The starting design is a nanobody modelled against a CheY subfamily protein from Gammaproteobacteria, possibly one domain of a larger protein.

Target sequence: MKMNNFSFTGFRNELPHLSFFSALVVDDYGPAKRLLEASLSNLPQIGEIDLADSGEEALIKAGRKQYDLIFLDVTMPGLDGFETCVRIREIKGYEITPIVMVSGNASPDSFSKWADSGCTSYVTKPIKQESFRRLNMKMFSWLEEFKAA

Starting nanobody: EVQLVESGGGLVQPGGSLRLSCAASGRISSNALLGWYRQAPGKGRELVAGILDLTDETGYADSVKGRFTISRDNAKNTLYLQMNSLRPEDTAVYYCAFIERDINARPLTNKEYWGQGTLVTVSS

Predicted starting complex, target first:
């Protein structure tokens, strides 16, 4: 458990407002998956990261546990990332969960699929550290609003 | 409410350049596709270039890649399309569009904002 906010569980001089979000990272290619996992691990708001090797595995894991964030590779055998996103949106509790597509390319076709699929946004590889941090900070802000509701 | 006004269209010779501008009034959420679409006579609208506002990822249709550049000026709330090496096939009405994803809606929905279009004619 990556809990470093002891003021919520005790009386300490640590930052009491730090939220810990759970993330699911989905990619059939292990090296890319581990790089994204590492990038997320550098964010103190991320408390837990689970991995999946396929869209089918992602659906099983999303059905067992409510994740706060999902990162979903576009190109995978079987269910691709956009198809997987559509199906995750059908699971109760994921109606507005941030789901970010991760791809090697951006194109009008992928932007059209973004518009139709219900995914939150789209990033290209290689992941640019500062823009990825900014994206996640925006999503953390949204998640704080969702939890307060 | 968001209103979009395009400008910069006109008549140009093949090989020439034009820069389209799209001034937006009103506030747009950071979760939108900012795009330039075009519609040639007798054809459907096609996305030519886009920026995903949240991530700054850009994408281009193959037919314009290397010749067109999409950009924006956030201070002026303006989207641009620089069109170089224009060809007669680029003749179309060009539309600015913002496709805003409402992340709080259940189900997720898009709000679409469209300009009235600006004509680009590339005459041989």

Residues are numbered sequentially along each chain, not by an antibody scheme. The binder's L33 (CDR1), L47 (framework) and L52 (CDR2) gather around a target helix bearing F111 and W114. CDR2 also follows the target strand from S121 to T124 and reaches a helix carrying L135, K138 and W142. From CDR3, R101 hydrogen-bonds to the target backbone at W114, A115 and C119. Every structure and binding effect here, however believable, is computed rather than measured. Each mutant is compared with the parent sequence, meaning the best design so far.

N110R, in CDR3, ranks worse than the starting design. The asparagine hydrogen-bonds to the backbone of target A115, whereas arginine forms a salt bridge with target D116. New hydrogen bonds appear elsewhere, but binder L33 and L47 lose packing on target W114 and F111, respectively, and T55 loses its bond to the strand. The longer side chain may gain its charge pair by unsettling the surrounding fit.

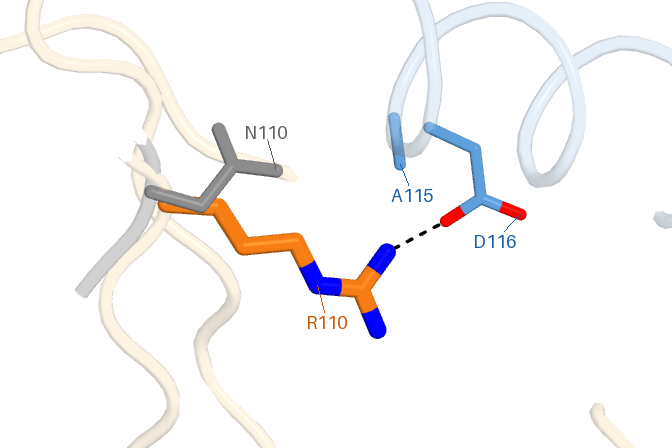
N110R beside target A115 and D116, with the old side chain gray, the new one orange and target residues blue, as in all the close-ups. Dashes in these pictures mark polar contacts in a single prediction; a bond that most other predictions lack is treated as absent in the text.

E57I, in CDR2, is predicted to strengthen binding and becomes the parent sequence. The glutamate packs on target V123 and T124 and hydrogen-bonds to T124. Isoleucine keeps only the T124 packing, while binder N31 gains a bond to the backbone of target T120. Burying a carboxylate means stripping away its water, so a nonpolar group may suit this strand better even without hydrogen bonds.

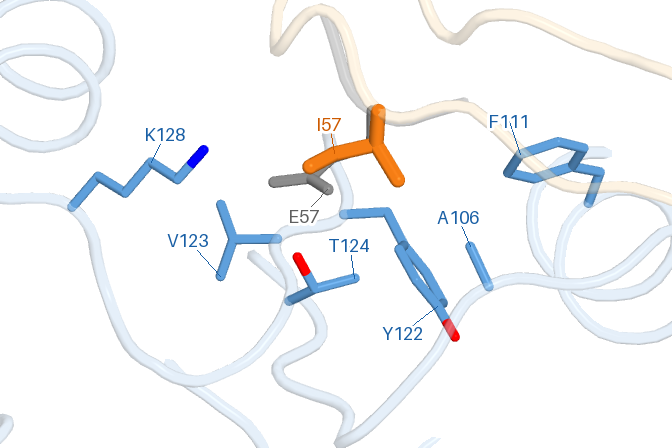
E57I with target A106, F111, Y122, V123, T124 and K128.

G50S ranks far lower. This CDR2 glycine only grazes target F111, and with serine there is no reliable model of the complex. Glycine may leave room that the aromatic ring or neighbouring binder residues need.

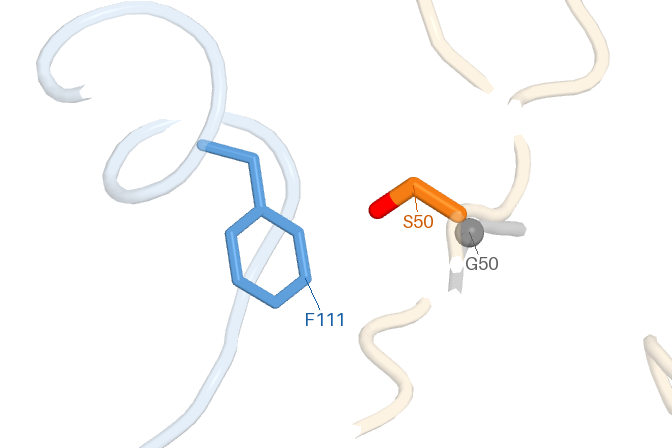
G50S beside target F111.

Together, S30Y in CDR1 and L108R in CDR3 rank worse. Serine 30 skims target K138, while the tyrosine packs on W142. Leucine 108 rests on target G118, while the arginine bonds to the backbone of E95 and comes close to target R89. CDR2 gains strand contacts, but binder I103 and R106 lose packing. Repulsion between the arginines is a plausible cost, though neither change is tested alone.

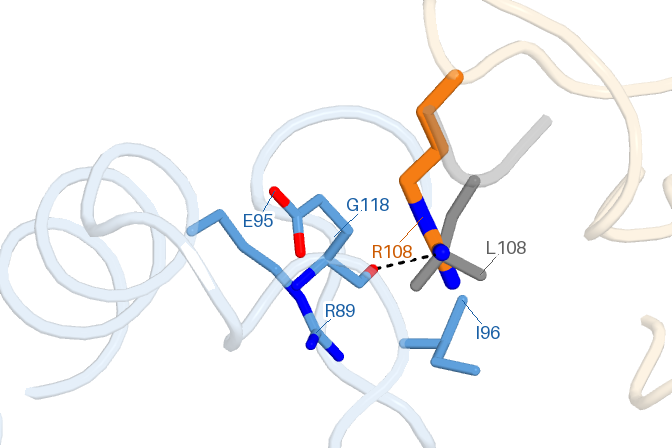
L108R with target R89, E95, I96 and G118.

With G50T, predicted binding is much weaker. The glycine's light touch on target F111 again gives way to a complex that cannot be placed with confidence. Serine and threonine faring alike suggests that even a small side chain is too much here.

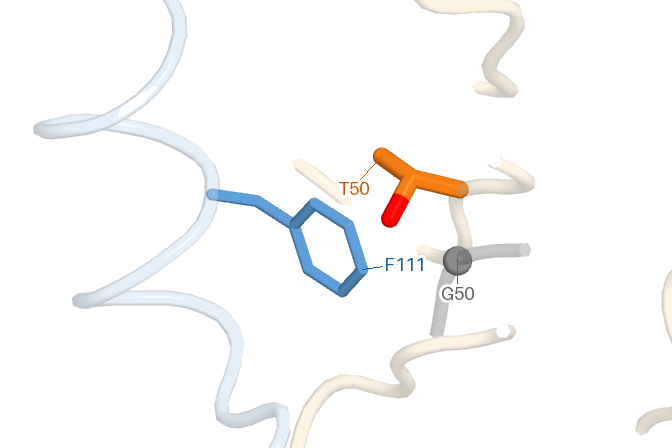
G50T beside target F111.

The CDR2 mutant L52I is predicted to bind more weakly. Both residues pack on target F111, W114 and Y122, but binder R101 loses its packing on W114. Isoleucine branches closer to the backbone than leucine, which may alter how this aromatic patch is filled.

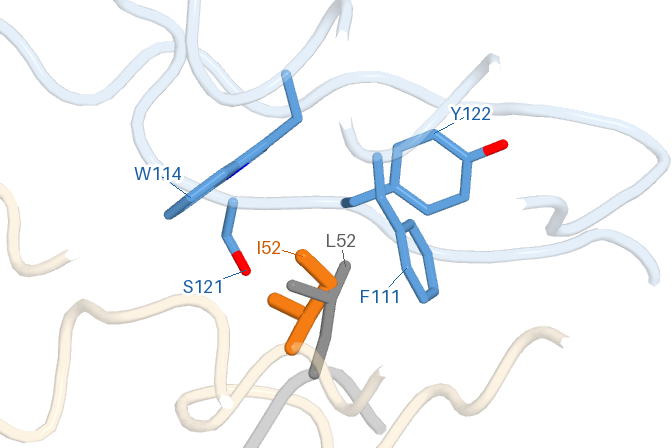
L52I with target F111, W114, S121 and Y122.

The CDR3 pair R101V and I103S ranks far worse. In the parent sequence, R101 bonds to the target backbone and lies on W114, while I103 packs on target W142. The mutant has no dependable bound arrangement. Valine cannot supply those hydrogen bonds and serine offers little nonpolar surface, so either loss could contribute.

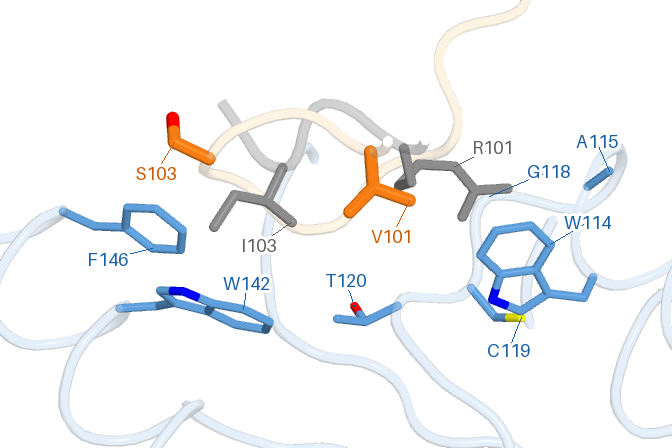
R101V and I103S, laid onto the parent's pose, with target W114, A115, G118, C119, T120, W142 and F146.

T58I, in CDR2, leaves the ranking about the same and is not kept. Threonine and isoleucine both merely brush target A106 and F111, so the extra nonpolar surface probably has little to press against.

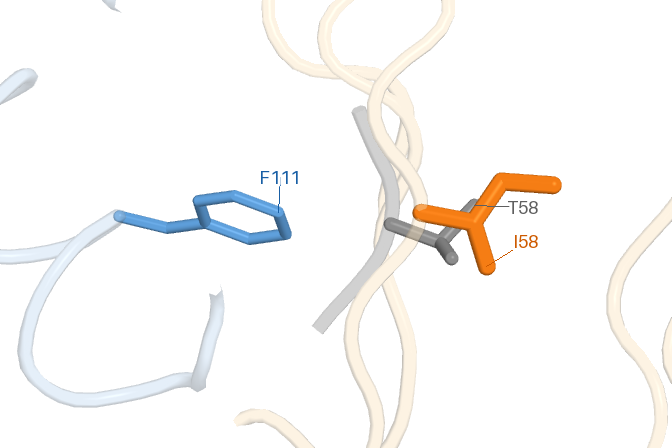
T58I near target F111.

L54P, also in CDR2, is predicted to weaken binding. Leucine packs on target L135, K138 and W142. Proline keeps L135 and K138 and adds a backbone hydrogen bond to R134, while binder D53 forms a salt bridge with K138. However, the W142 contact goes, as does binder T55's bond to the backbone of target Y122. The short, rigid ring may reshape the loop at a cost these polar gains do not repay.

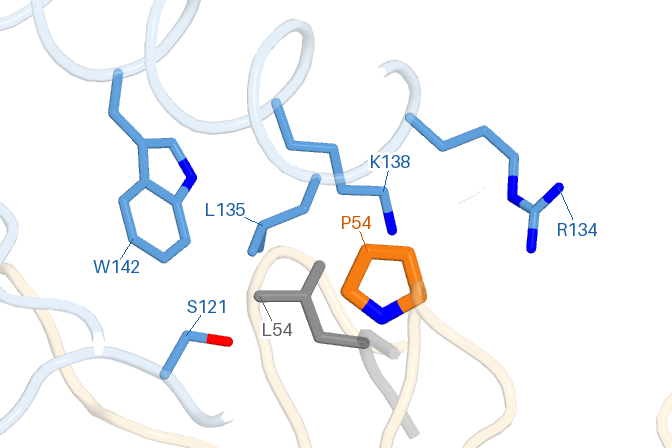
L54P with target S121, R134, L135, K138 and W142.

Combining L52F and T58W in CDR2 gives a mutant that ranks lower. Like leucine, the phenylalanine packs on target W114 and Y122, but it trades F111 for S121. Binder I57 picks up Y122, and the tryptophan remains as marginal to A106 and F111 as threonine was. Two larger rings may crowd the loop, but their effects cannot be separated.

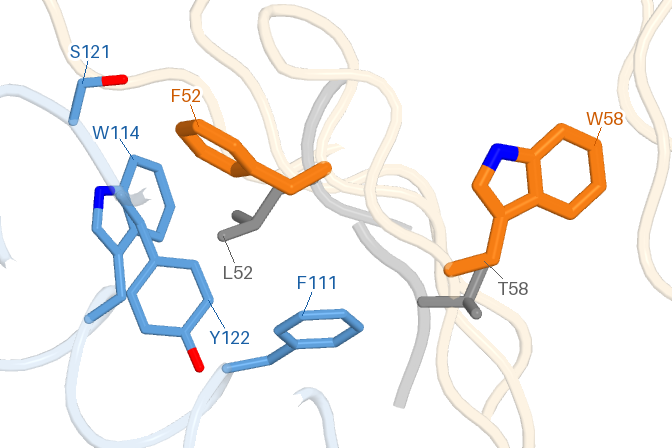
L52F and T58W with target F111, W114, S121 and Y122.

G59I ranks worse. Where this CDR2 glycine hardly meets target A106 and F111, isoleucine packs on both, plus S107 and P108. Meanwhile binder L33 loses target W114, and N110 loses its bond to A115. The added bulk may wedge the partners apart, so more local contact need not mean a better overall fit.

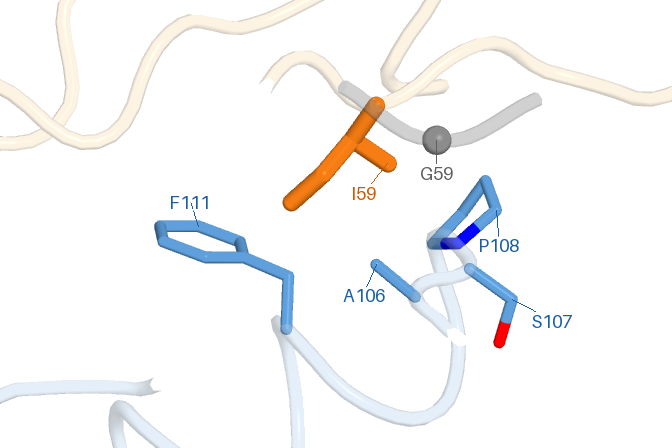
G59I with target A106, S107, P108 and F111.

The R101G mutant is predicted to bind far more weakly. Glycine removes both the packing on target W114 and the side-chain bonds to the backbone of W114, A115 and C119, and no convincing complex emerges. This change isolates position 101 and points to it as an anchor, probably because its positive tip suits the carbonyl oxygens exposed where the target helix ends.

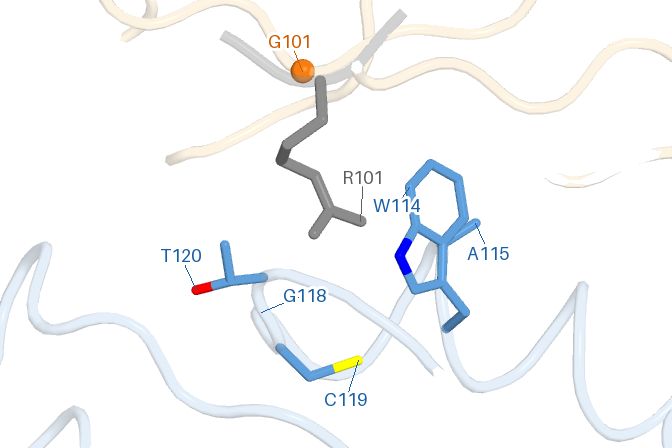
R101G, laid onto the parent's pose, with target W114, A115, G118, C119 and T120.

N110R, now on the parent sequence carrying E57I, ranks far lower. The asparagine's bond to the backbone of target A115 gives way to an uncertain binding arrangement. Both arginine mutants suggest that a compact side chain fits better here, though the contacts do not explain why this penalty is larger.

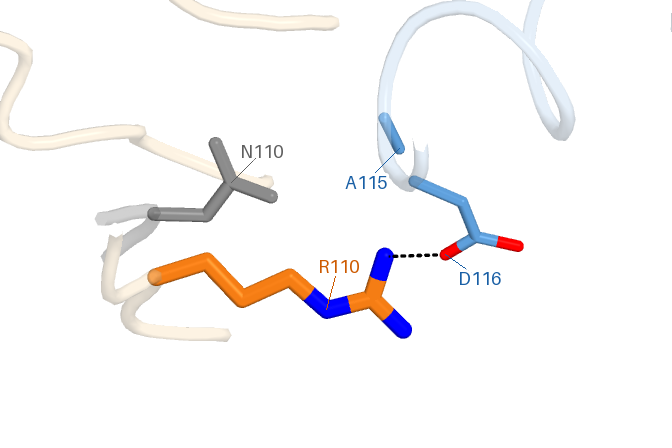
N110R beside target A115 and D116.

L52F with the CDR3 change P107G is predicted to bind more tightly, and both enter the parent sequence. This time phenylalanine keeps all of leucine's partners, target F111, W114 and Y122. Proline 107 has no consistent target contact, and glycine just reaches I96. Binder N31 and R101 gain bonds to target S121 and S117, respectively, and L54 swaps W142 for R134, while T55 and R106 lose some packing. Aromatic packing and a more flexible CDR3 could both help, but neither change can be credited alone.

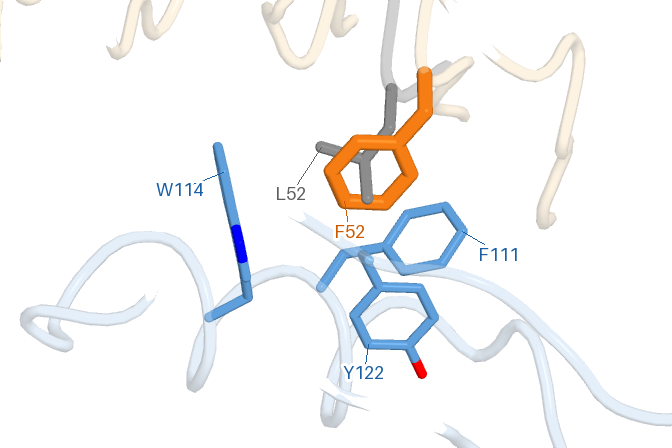
L52F with target F111, W114 and Y122.

R101K ranks higher and is carried forward. Lysine keeps the arginine's bonds to the backbone of target W114, S117 and C119 and its packing on W114 and A115. It gives up the A115 bond, which binder N110 now supplies, and both K101 and binder L108 gain packing on target T120. Unlike valine or glycine, lysine preserves a long, positive hydrogen-bond donor, and its smaller tip may settle more easily among the carbonyls.

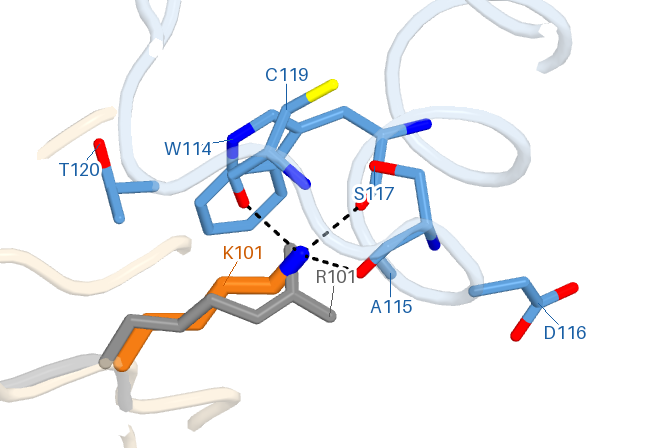
R101K with target W114, A115, D116, S117, C119 and T120.

T58S makes no real difference to predicted binding, so threonine stays. Either residue only skirts target A106 and F111. Binder L108 gains target G118 while I57 loses F111. As with T58I, the position appears peripheral.

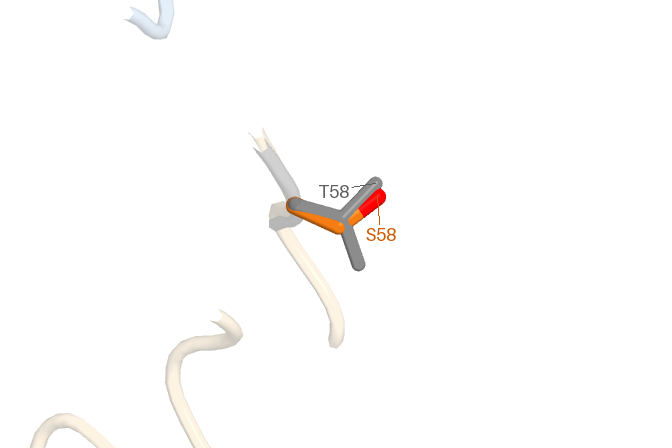
T58S, with no target residue close enough to be drawn.

For L54A, the ranking is far worse. Leucine packs on target R134, L135 and K138 and bonds to R134 through its backbone, while alanine scarcely reaches any of them. Despite some gains elsewhere, binder I57 loses target F111, D102 loses its bond to W142, and I103 loses P98. Together with L54P, this suggests that leucine's reach against the helix steadies the wider interface.

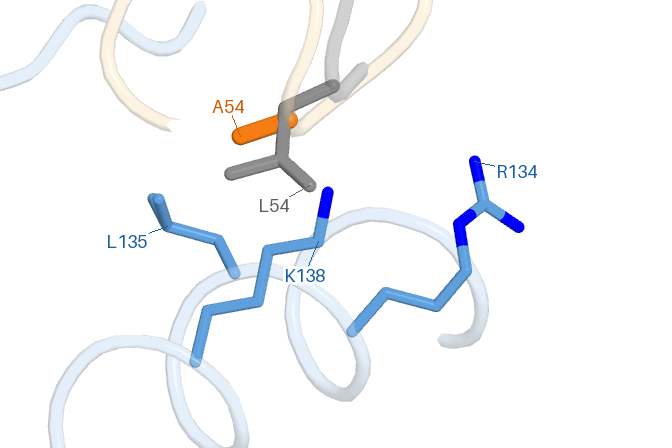
L54A with target R134, L135 and K138.

I103L ranks about level with the parent sequence and is not adopted. Leucine keeps the isoleucine's packing on target I96, P98 and W142 and adds T120 and F146. Binder L108 gains target G118, but N110 loses its A115 bond. The gains and loss may cancel, and this patch seems to accept either shape.

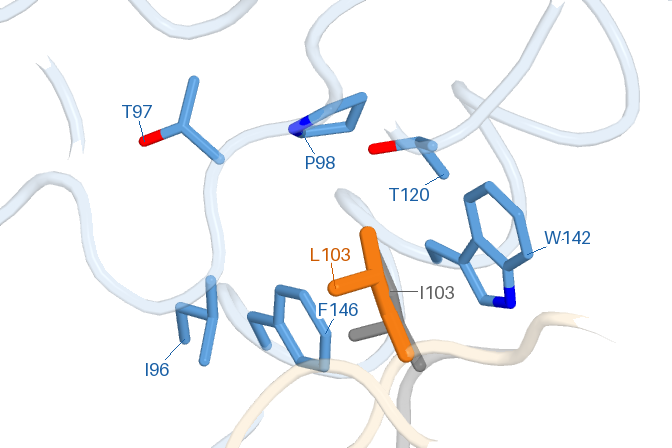
I103L with target I96, T97, P98, T120, W142 and F146.

The best design overall carries L52F, E57I, R101K and P107G. It ranks far better than the start, and its interface is predicted with confidence.

Final nanobody: EVQLVESGGGLVQPGGSLRLSCAASGRISSNALLGWYRQAPGKGRELVAGIFDLTDITGYADSVKGRFTISRDNAKNTLYLQMNSLRPEDTAVYYCAFIEKDINARGLTNKEYWGQGTLVTVSS

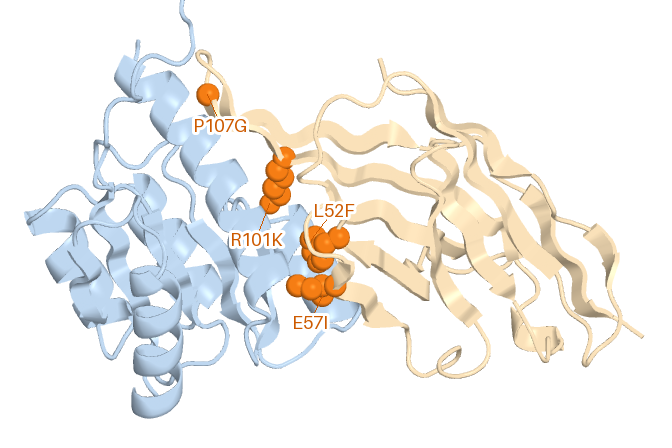
The whole final complex, with the target pale blue, the binder pale orange and the side chains that differ from the start as orange spheres.

Against this target, the predictions favor a nonpolar core around F111, W114 and Y122, supplied by binder L33, L47 and F52, with phenylalanine supported only in company with G107. They favor a long, positive side chain at binder 101, with lysine ahead of arginine, to meet the target backbone from W114 to C119. Binder 54 does best as leucine against target R134, L135 and K138, and 57 prefers isoleucine to glutamate beside the strand. Isoleucine or leucine serves at 103, against target I96, P98 and W142, while 58 tolerates modest substitutions.

The predictions disfavor replacing the binder's glycines at 50 and 59, isoleucine at 52, shortening 54, stripping the side chain from 101 and putting arginine at 110. Less certainly, they warn against a positive charge near target R89. Throughout, a new contact tends not to pay when it disturbs the existing packing and backbone hydrogen bonds.